# Substitutions in an antibody Fv against a Nocardia cold-shock protein

A tryptophan on a β-strand was the most distinctive residue of this site on the target, a cold-shock protein from Nocardia. The same strand-rich surface carried phenylalanines, a methionine, a lysine and nearby aspartates.

Target sequence: MDRDEVLSSLSNGRFVVVKGMVKWYDEAREFGFIDALDGGPDYLVEAEDLIGCGGRLSAGRIVEFDVTVVPKGPRALRVRAV

Starting antibody Fv: VH: EVQLQQSGPELVKPGASVKMSCKASGYTLTFYFTHWVKQKPGQGLEWIGYIATRIDFIKYNEKFKGKATLTSDKSSSTAYMELSSLTSEDSAVYYCARDSGMLYWGQGTLVTVSA VL: DIVMTQSPATLSVTPGDRVSLSCRASQSIDIGLHWYRQKSHESPRLLIKYVSFLLSGIPSRFSGSGSGSDFTLSINSVEPEDVGVYYCQNDNYGPDTFGSGTKLEIK

Predicted complex (target, then binder):
């Protein structure tokens, strides 16, 4: 599924599970970015959206997540290690 | 179609400054990190830094602190780099590139510093 | 700063050869390594992300391996179009840095 199809699915209220790789995560500032690996946008991840990660993520970790787009840009929700 | 269009070549004197541009089209500039890379003639690639407008953050390679200044303008979808106090060592092609990994690159801006 | 060391500096080969390009980081960068090829008079092109993820449109003869501080780009049967300079790049929290490059040329 390409980027336009993902964005269209979000506008229809459907969530799409995406795989990505943690680019970096700043524990002190409680956010980071995930590379979707398909040339698409980087997804913002915040501490509140981590599942089973103990409030942290390591760079290079493979994750699955749901996507949404907010005014500040694409976000990752329900982020979990695979 | 994703494109990064860079400003044209610059011929400048030592001691001057130059500001070059990188206009993004086909994507939302603030959703991505924009990197700048230096390449001297016949030499390798040297990372200058990136600007992440979404989080109001700029990261510089230590070597380029004080030399390069990165900015962006959301309304024109354009990233900028200014180089100050130019010397012959600054003569190079300068690329902008979109993260992540640098998948899309501009065509480069040639800067020639000549007395 | 993380120093990326590439070897050899130049690799002269015959079409059909299997080749390996080495990249070593001065400290662990986990899997935060990307590979690029730059042809004469062109911008660099991303080939492989995160050690082994081959980008769409890149021939399957290219592959990457390694982890930590030792990484390899392999081409299992070199074609004339593969000539160019290959760069590895660190993309782990420190300053992003490129290796010095390996020039691949045809004999």
């Amino acid at each position: 599924m390409d980027r336009d199809e993902v964005l269209s699915s979000l506008s229809n209220g459907r969530f799409v599970v995406v795989k990505g790789m943690v680019k970096w995560y700043d524990e002190a500032r409680e956010f980071g970015f995930i590379d979707a690996l398909d040339g698409g946008p980087d997804y913002l991840v915040e501490a509140e959206d981590l599942i089973g990660c103990g409030g942290r993520l390591s760079a290079g970790r493979i994750v699955e997540f749901d996507v949404t787009v907010v005014p500040k840009g694409p976000r990752a929700l329900r982020v979990r290690a695979v | 179609e994703v494109q990064l269009q860079q400003s044209g070549p610059e011929l400048v004197k030592p001691g001057a400054s130059v500001k070059m541009s990188c206009k993004a089209s086909g994507y939302t500039l603030t959703f991505y990190f924009t990197h700048w890379v230096k390449q001297k003639p016949g030499q390798g690639l040297e990372w200058i830094g990136y600007i992440a407008t979404r989080i109001d953050f700029i990261k510089y390679n230590e070597k380029f602190k004080g030399k390069a200044t990165l900015t962006s303008d959301k309304s024109s979808s354009t990233a900028y780099m200014e180089l100050s106090s130019l010397t012959s060592e600054d003569s190079a092609v300068y690329y902008c590139a979109r993260d992540s990994g640098m998948l899309y690159w501009g065509q480069g801006t040639l800067v020639t510093v000549s007395a | 700063d993380i120093v990326m060391t590439q070897s050899p500096a130049t690799l002269s080969v015959t079409p059909g050869d299997r080749v390996s390009l080495s990249c070593r980081a001065s400290q662990s960068i986990d899997i935060g390594l990307h590979w690029y090829r730059q042809k004469s008079h062109e911008s660099p092109r991303l080939l492989i992300k995160y050690v082994s993820f081959l980008l769409s449109g890149i021939p399957s003869r290219f592959s990457g391996s390694g982890s930590g501080s030792d990484f390899t780009l392999s081409i299992n049967s070199v074609e004339p179009e593969d000539v160019g300079v290959y760069y590895c790049q660190n993309d782990n929290y420190g300053p992003d840095t490129f290796g010095s490059g390996t020039k691949l040329e045809i004999k």

The structures and outcomes are all model predictions, and experiments might show something different. Residues are numbered sequentially along each chain. Each mutant was made from, and compared with, the best design so far, called the incumbent.

## 1. Light-chain K49→N

Light-chain K49, a framework residue, formed a salt bridge with target D35. With asparagine there, the modelled interaction got weaker, and lysine stayed. The mutant could not be placed reliably, but a shorter, neutral side chain presumably gave up useful charge pairing.

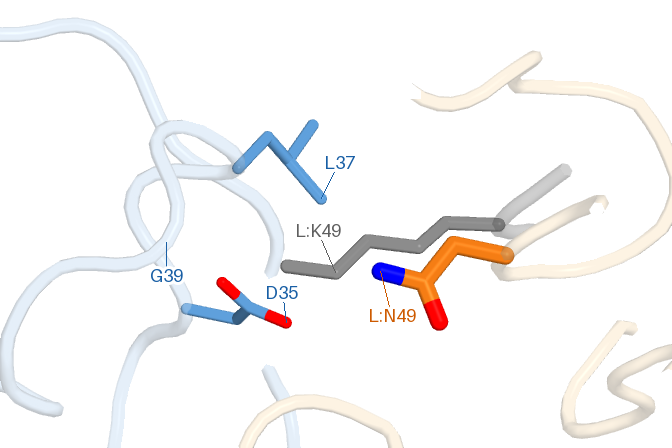
Light-chain K49→N near target D35, L37 and G39, with the old side chain gray, the new one orange and target residues blue. Each close-up shows one of several predicted models, with close polar atoms joined by dashes; a bond that most other predictions lack is treated as absent in the text.

## 2. Light-chain K49→A and Y93→E

This mutant replaced the same lysine along with light-chain Y93 in CDR-L3, which rested against target W24. It was inferior by the score and was discarded. Its binding geometry was uncertain, and the lost charge, the lost ring or both could have been responsible.

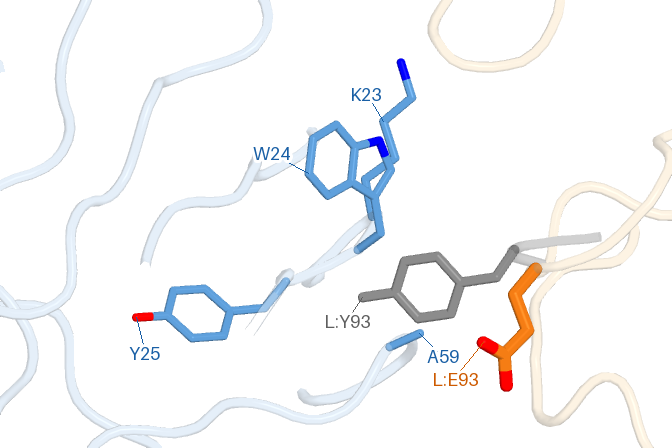
Light-chain Y93→E, overlaid on the earlier design's pose, with target K23, W24, Y25 and A59.

## 3. Heavy-chain S100→A

Heavy-chain S100 in CDR-H3 only grazed target K23, D35 and D42. Computed binding went down, so serine remained. No dependable structure emerged, though a hydroxyl plausibly suited these charged neighbors better than a methyl group.

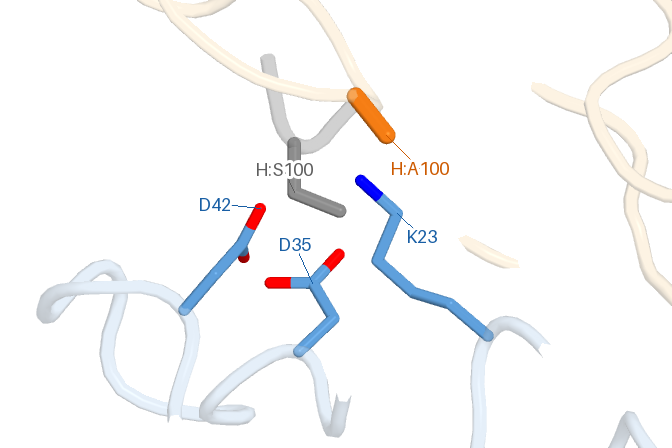
Heavy-chain S100→A beside target K23, D35 and D42.

## 4. Heavy-chain F33→E

In CDR-H1, heavy-chain F33 lay against target W24 and F33. Glutamate was predicted to be deleterious and was dropped. Its contacts could not be assigned, but a carboxylate, which is costly to strip of water, was probably a poor partner for these aromatic rings.

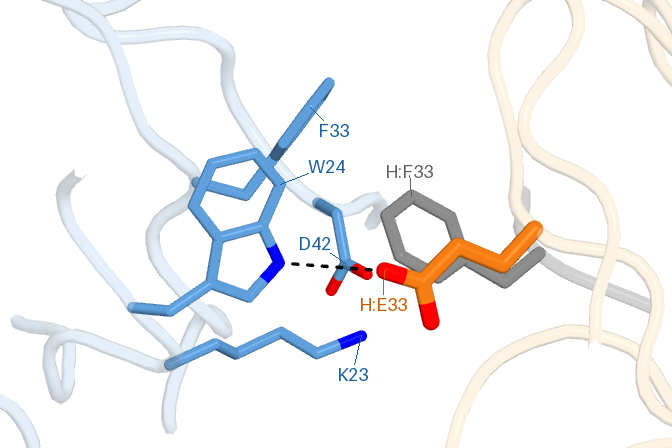
Heavy-chain F33→E with target K23, W24, F33 and D42.

## 5. Heavy-chain G101→S

Heavy-chain G101 in CDR-H3 made marginal contact with target D35. The serine mutant was superior by the score and became the incumbent. The contact remained marginal, so it did not explain the gain. Serine may have steadied the loop by restricting its backbone.

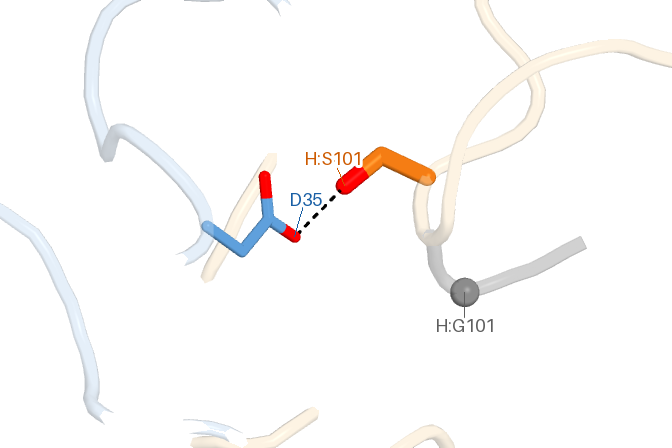
Heavy-chain G101→S next to target D35.

## 6. Heavy-chain R54→K and R98→S, light-chain L55→F

Heavy-chain R54 in CDR-H2 packed against target F33, L44 and G73 and hydrogen-bonded to the backbone of K72 and P74. Heavy-chain R98 brushed target P41, and light-chain L55 brushed target G39. Together the substitutions were predicted to be neutral, and none was kept.

In a shifted pose, the lysine retained only target F33, the serine had no persistent partner, and the phenylalanine lay on target G39. Heavy-chain Y32 left target P41 and gained F33, D42 and a hydrogen bond to the P74 backbone, while heavy-chain F31 lost target K72 and G73. Gains and losses may have cancelled.

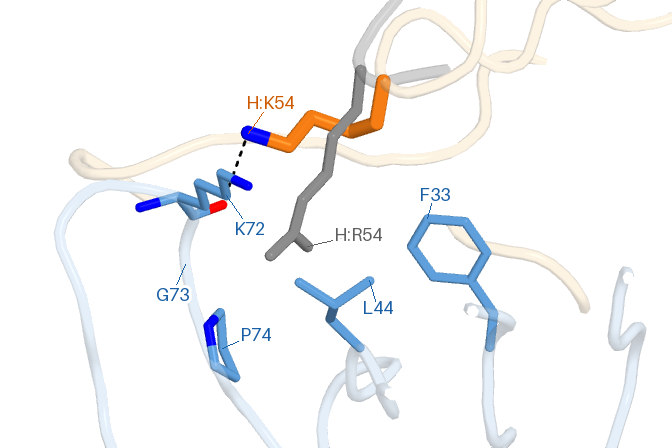
Heavy-chain R54→K among target F33, L44, K72, G73 and P74.

## 7. Light-chain D96→Y

Light-chain D96 in CDR-L3 had no consistent contact with the target. Computed binding stayed about level, and the incumbent stood. The tyrosine just reached target K23, apparently too lightly to matter.

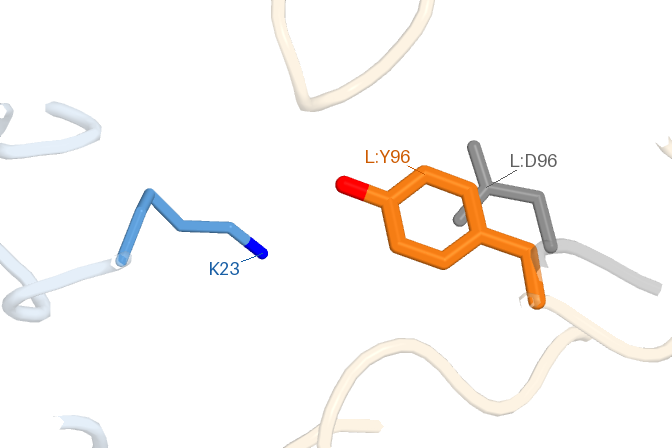
Light-chain D96→Y near target K23.

## 8. Heavy-chain R54→S and S100→A, light-chain I31→T

Heavy-chain R54 engaged target F33, L44 and the K72–P74 stretch. In this incumbent, heavy-chain S100 hydrogen-bonded to target D42 through both backbone and side chain, and light-chain I31 in CDR-L1 leaned on target M21. The modelled interaction got much weaker, and the mutant was rejected. It gave no trustworthy pose, and the cost could not be divided among the substitutions.

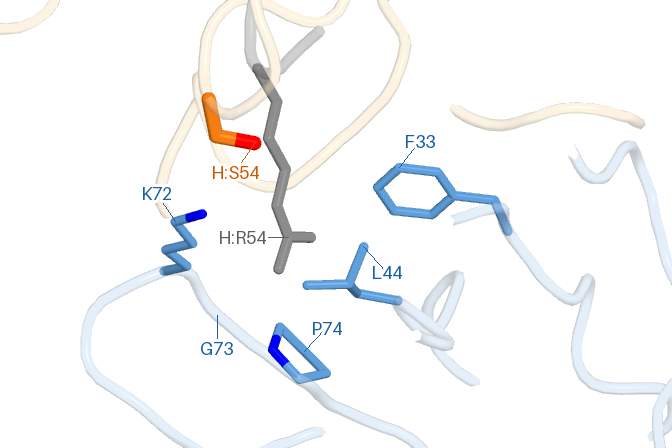
Heavy-chain R54→S with target F33, L44, K72, G73 and P74.

## 9. Heavy-chain S100→A

Alanine alone replaced heavy-chain S100, the partner of target D42, this time with heavy-chain S101 alongside. The mutant was far inferior by the score and was set aside. Its placement was unresolved, but losing the hydroxyl's hydrogen bond was the likely cause. This substitution could by itself have accounted for the previous drop.

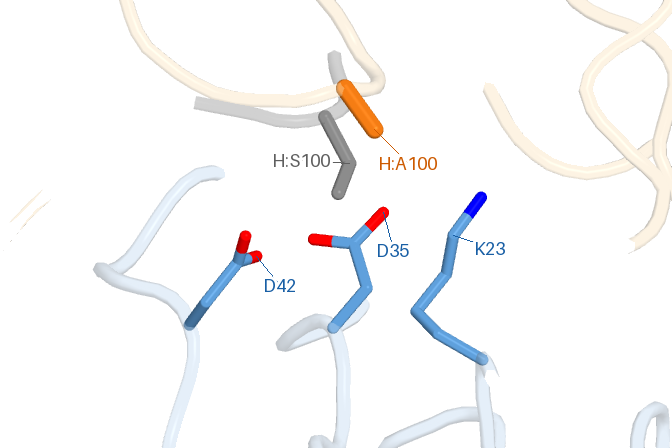
Heavy-chain S100→A amid target K23, D35 and D42.

## 10. Heavy-chain R54→M

Methionine removed the charged group of heavy-chain R54, which bonded to the backbone of target K72 and P74. The modelled interaction was essentially unchanged, so arginine stayed. Methionine packed against target F33, and heavy-chain L103 picked up target G39. The arginine's hydrogen bonds thus seemed dispensable when a long side chain still covered the ring.

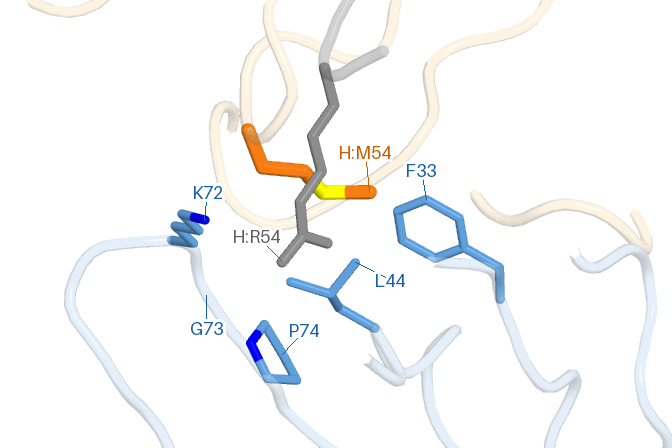
Heavy-chain R54→M near target F33, L44, K72, G73 and P74.

## 11. Heavy-chain R54→M, light-chain N92→L

The same methionine substitution, beside target F33, came with a change at light-chain N92 in CDR-L3, which skimmed target M21. Computed binding went up, and both were carried forward.

Methionine again met target F33, leucine settled against target A59 and G60, and light-chain K49 gained a hydrogen bond to the target D38 backbone. Since methionine alone had been neutral, leucine's nonpolar packing was the likelier source of the gain, although it was never tested separately.

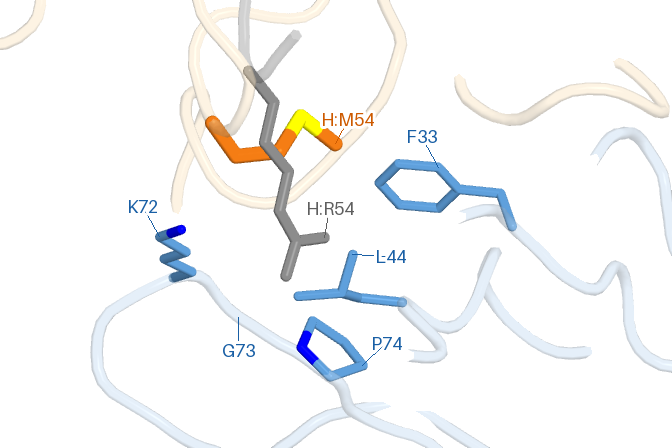
Heavy-chain R54→M alongside target F33, L44, K72, G73 and P74.

## 12. Heavy-chain Y32→W, light-chain F53→V

Heavy-chain Y32 in CDR-H1 sat against target P41 and P74, while light-chain F53 in CDR-L2 covered target L37. The pair was predicted to be strongly deleterious and was not kept. No reliable complex showed why. Tryptophan may have crowded the prolines, or valine may have fallen short of the leucine.

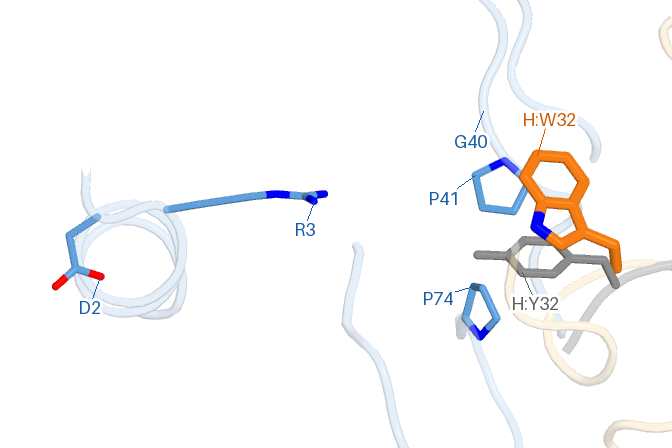
Heavy-chain Y32→W with target D2, R3, G40, P41 and P74.

## 13. Heavy-chain D99→G

Heavy-chain D99 in CDR-H3 held its negative charge close to that of target D42. With glycine, the modelled interaction got much stronger, giving a new incumbent.

Glycine itself scarcely touched target D42, but heavy-chain F31 gained a backbone-to-backbone hydrogen bond with that residue and traded target K72 and G73 for P41. Heavy-chain Y32 gained target G40, while heavy-chain I55 lost target W24. Relief of charge repulsion probably let CDR-H1 settle onto the target's G40–D42 loop.

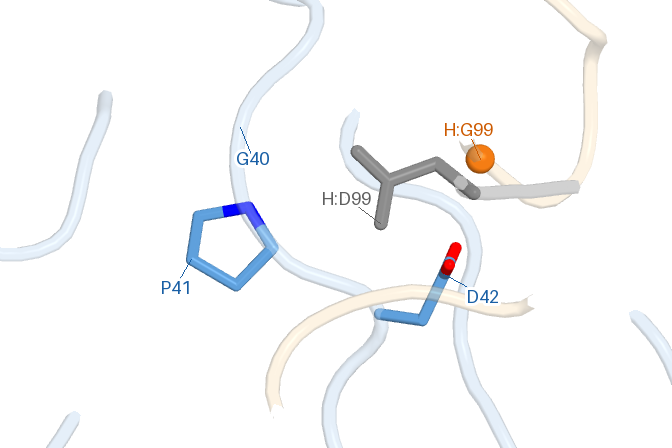
Heavy-chain D99→G beside target G40, P41 and D42.

## 14. Heavy-chain A52→I, light-chain G32→M and D96→Y

Heavy-chain A52 in CDR-H2 lightly touched target F33, light-chain G32 in CDR-L1 had no stable contact, and light-chain D96 now grazed target K23. The combination was predicted to be beneficial and became the incumbent.

Isoleucine packed against target F33, methionine against target M21 and G60, and tyrosine against target K23. Heavy-chain S100 gained hydrogen bonds to target K23 and D35. Light-chain D91 lost its backbone bond to target K23, but also its like-charge approach to D35. The larger side chains probably filled gaps, though none could be credited individually, and the tyrosine alone had been neutral in an earlier incumbent.

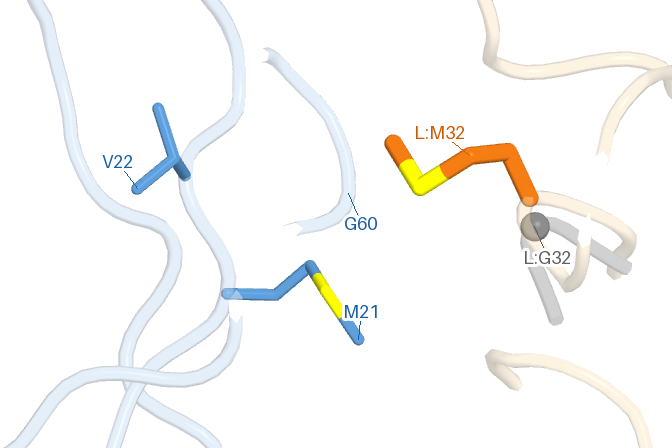
Light-chain G32→M near target M21, V22 and G60.

## 15. Heavy-chain F31→W

Heavy-chain F31 in CDR-H1 contacted target P41, V69 and P74, with its backbone bonded to that of target D42. The mutant was neither superior nor inferior by the score, so phenylalanine remained. Tryptophan kept those contacts and added target R3, V6 and L7, while heavy-chain T28 hydrogen-bonded to target R3. The contacts did not explain why this wider footprint brought no gain.

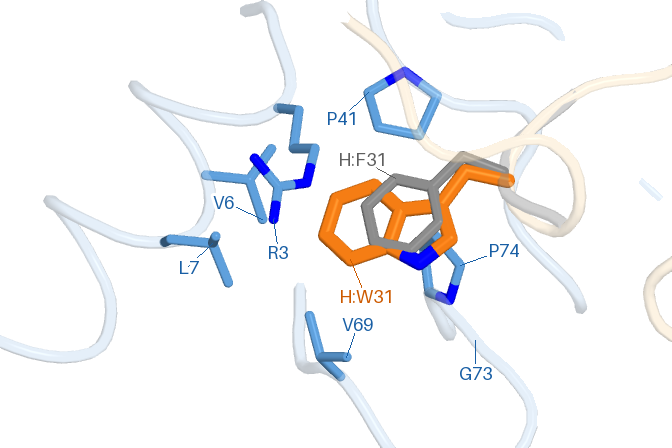
Heavy-chain F31→W among target R3, V6, L7, P41, V69, G73 and P74.

## 16. Heavy-chain F57→I

Heavy-chain F57 in CDR-H2 rested on target W24. Computed binding hardly moved, and the incumbent was retained. Isoleucine lay against target F31 instead, suggesting an even exchange of nonpolar contacts.

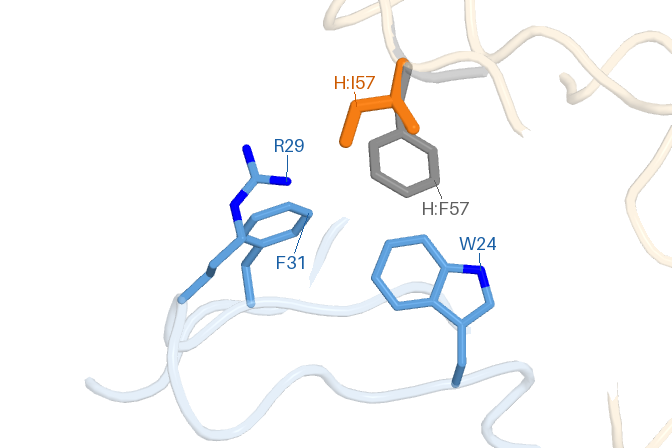
Heavy-chain F57→I with target W24, R29 and F31.

## 17. Heavy-chain F31→L

Leucine replaced heavy-chain F31, which packed against target P41, V69 and P74. The modelled interaction got weaker, and the substitution was dropped.

Leucine merely brushed target R3, and both it and heavy-chain F33 lacked the earlier backbone bonds to target D42. Heavy-chain Y32 moved from target G40 and P41 to F33 and D42, and heavy-chain T30 met target P74. As tryptophan had been tolerated, an aromatic ring seemed to hold this loop in place.

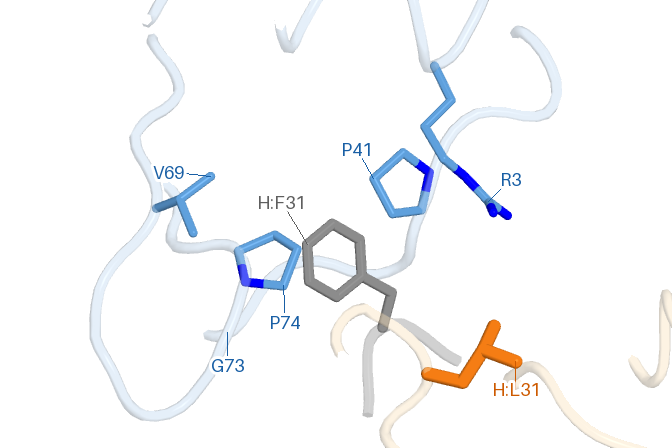
Heavy-chain F31→L near target R3, P41, V69, G73 and P74.

## The final design

Mutant 14 was the best overall, far superior to the start by the score and with a confidently predicted interface. It carried heavy-chain A52→I, R54→M, D99→G and G101→S, and light-chain G32→M, N92→L and D96→Y.

Final sequence: VH: EVQLQQSGPELVKPGASVKMSCKASGYTLTFYFTHWVKQKPGQGLEWIGYIITMIDFIKYNEKFKGKATLTSDKSSSTAYMELSSLTSEDSAVYYCARGSSMLYWGQGTLVTVSA VL: DIVMTQSPATLSVTPGDRVSLSCRASQSIDIMLHWYRQKSHESPRLLIKYVSFLLSGIPSRFSGSGSGSDFTLSINSVEPEDVGVYYCQNDLYGPYTFGSGTKLEIK

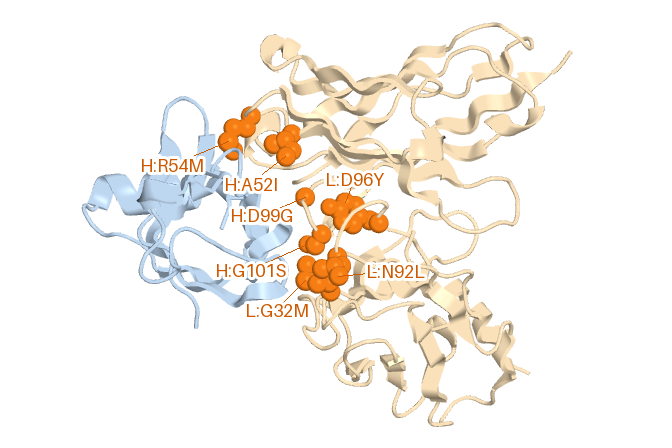
The whole final complex, with the target pale blue, the binder pale orange and side chains that differ from the start as orange spheres.

## What the predictions favored

The predictions favored nonpolar cover for the target's W24, F31 and F33, supplied by heavy-chain F33, I52, M54, I55 and F57, with some latitude at positions 54 and 57. They also favored an aromatic residue at heavy-chain position 31, next to Y32, against target P41. Light-chain I31, M32, Y50 and F53 covered the target's M21 and L37 region. Light-chain L92 arrived with a gain but was not among the final contacts.

The charged residues were best met with complementary partners: light-chain K49 for target D35, light-chain D91 and the Y96 ring for target K23, and the small hydroxyl side chains of heavy-chain S100 and S101 for the target aspartates.

The main things to avoid were an acid at heavy-chain position 99, where glycine fared far better beside target D42, and loss of the heavy-chain S100 hydroxyl. The predictions also disfavored glutamate at heavy-chain position 33, leucine at heavy-chain position 31, removal of the light-chain K49 charge, and heavy-chain W32 combined with light-chain V53.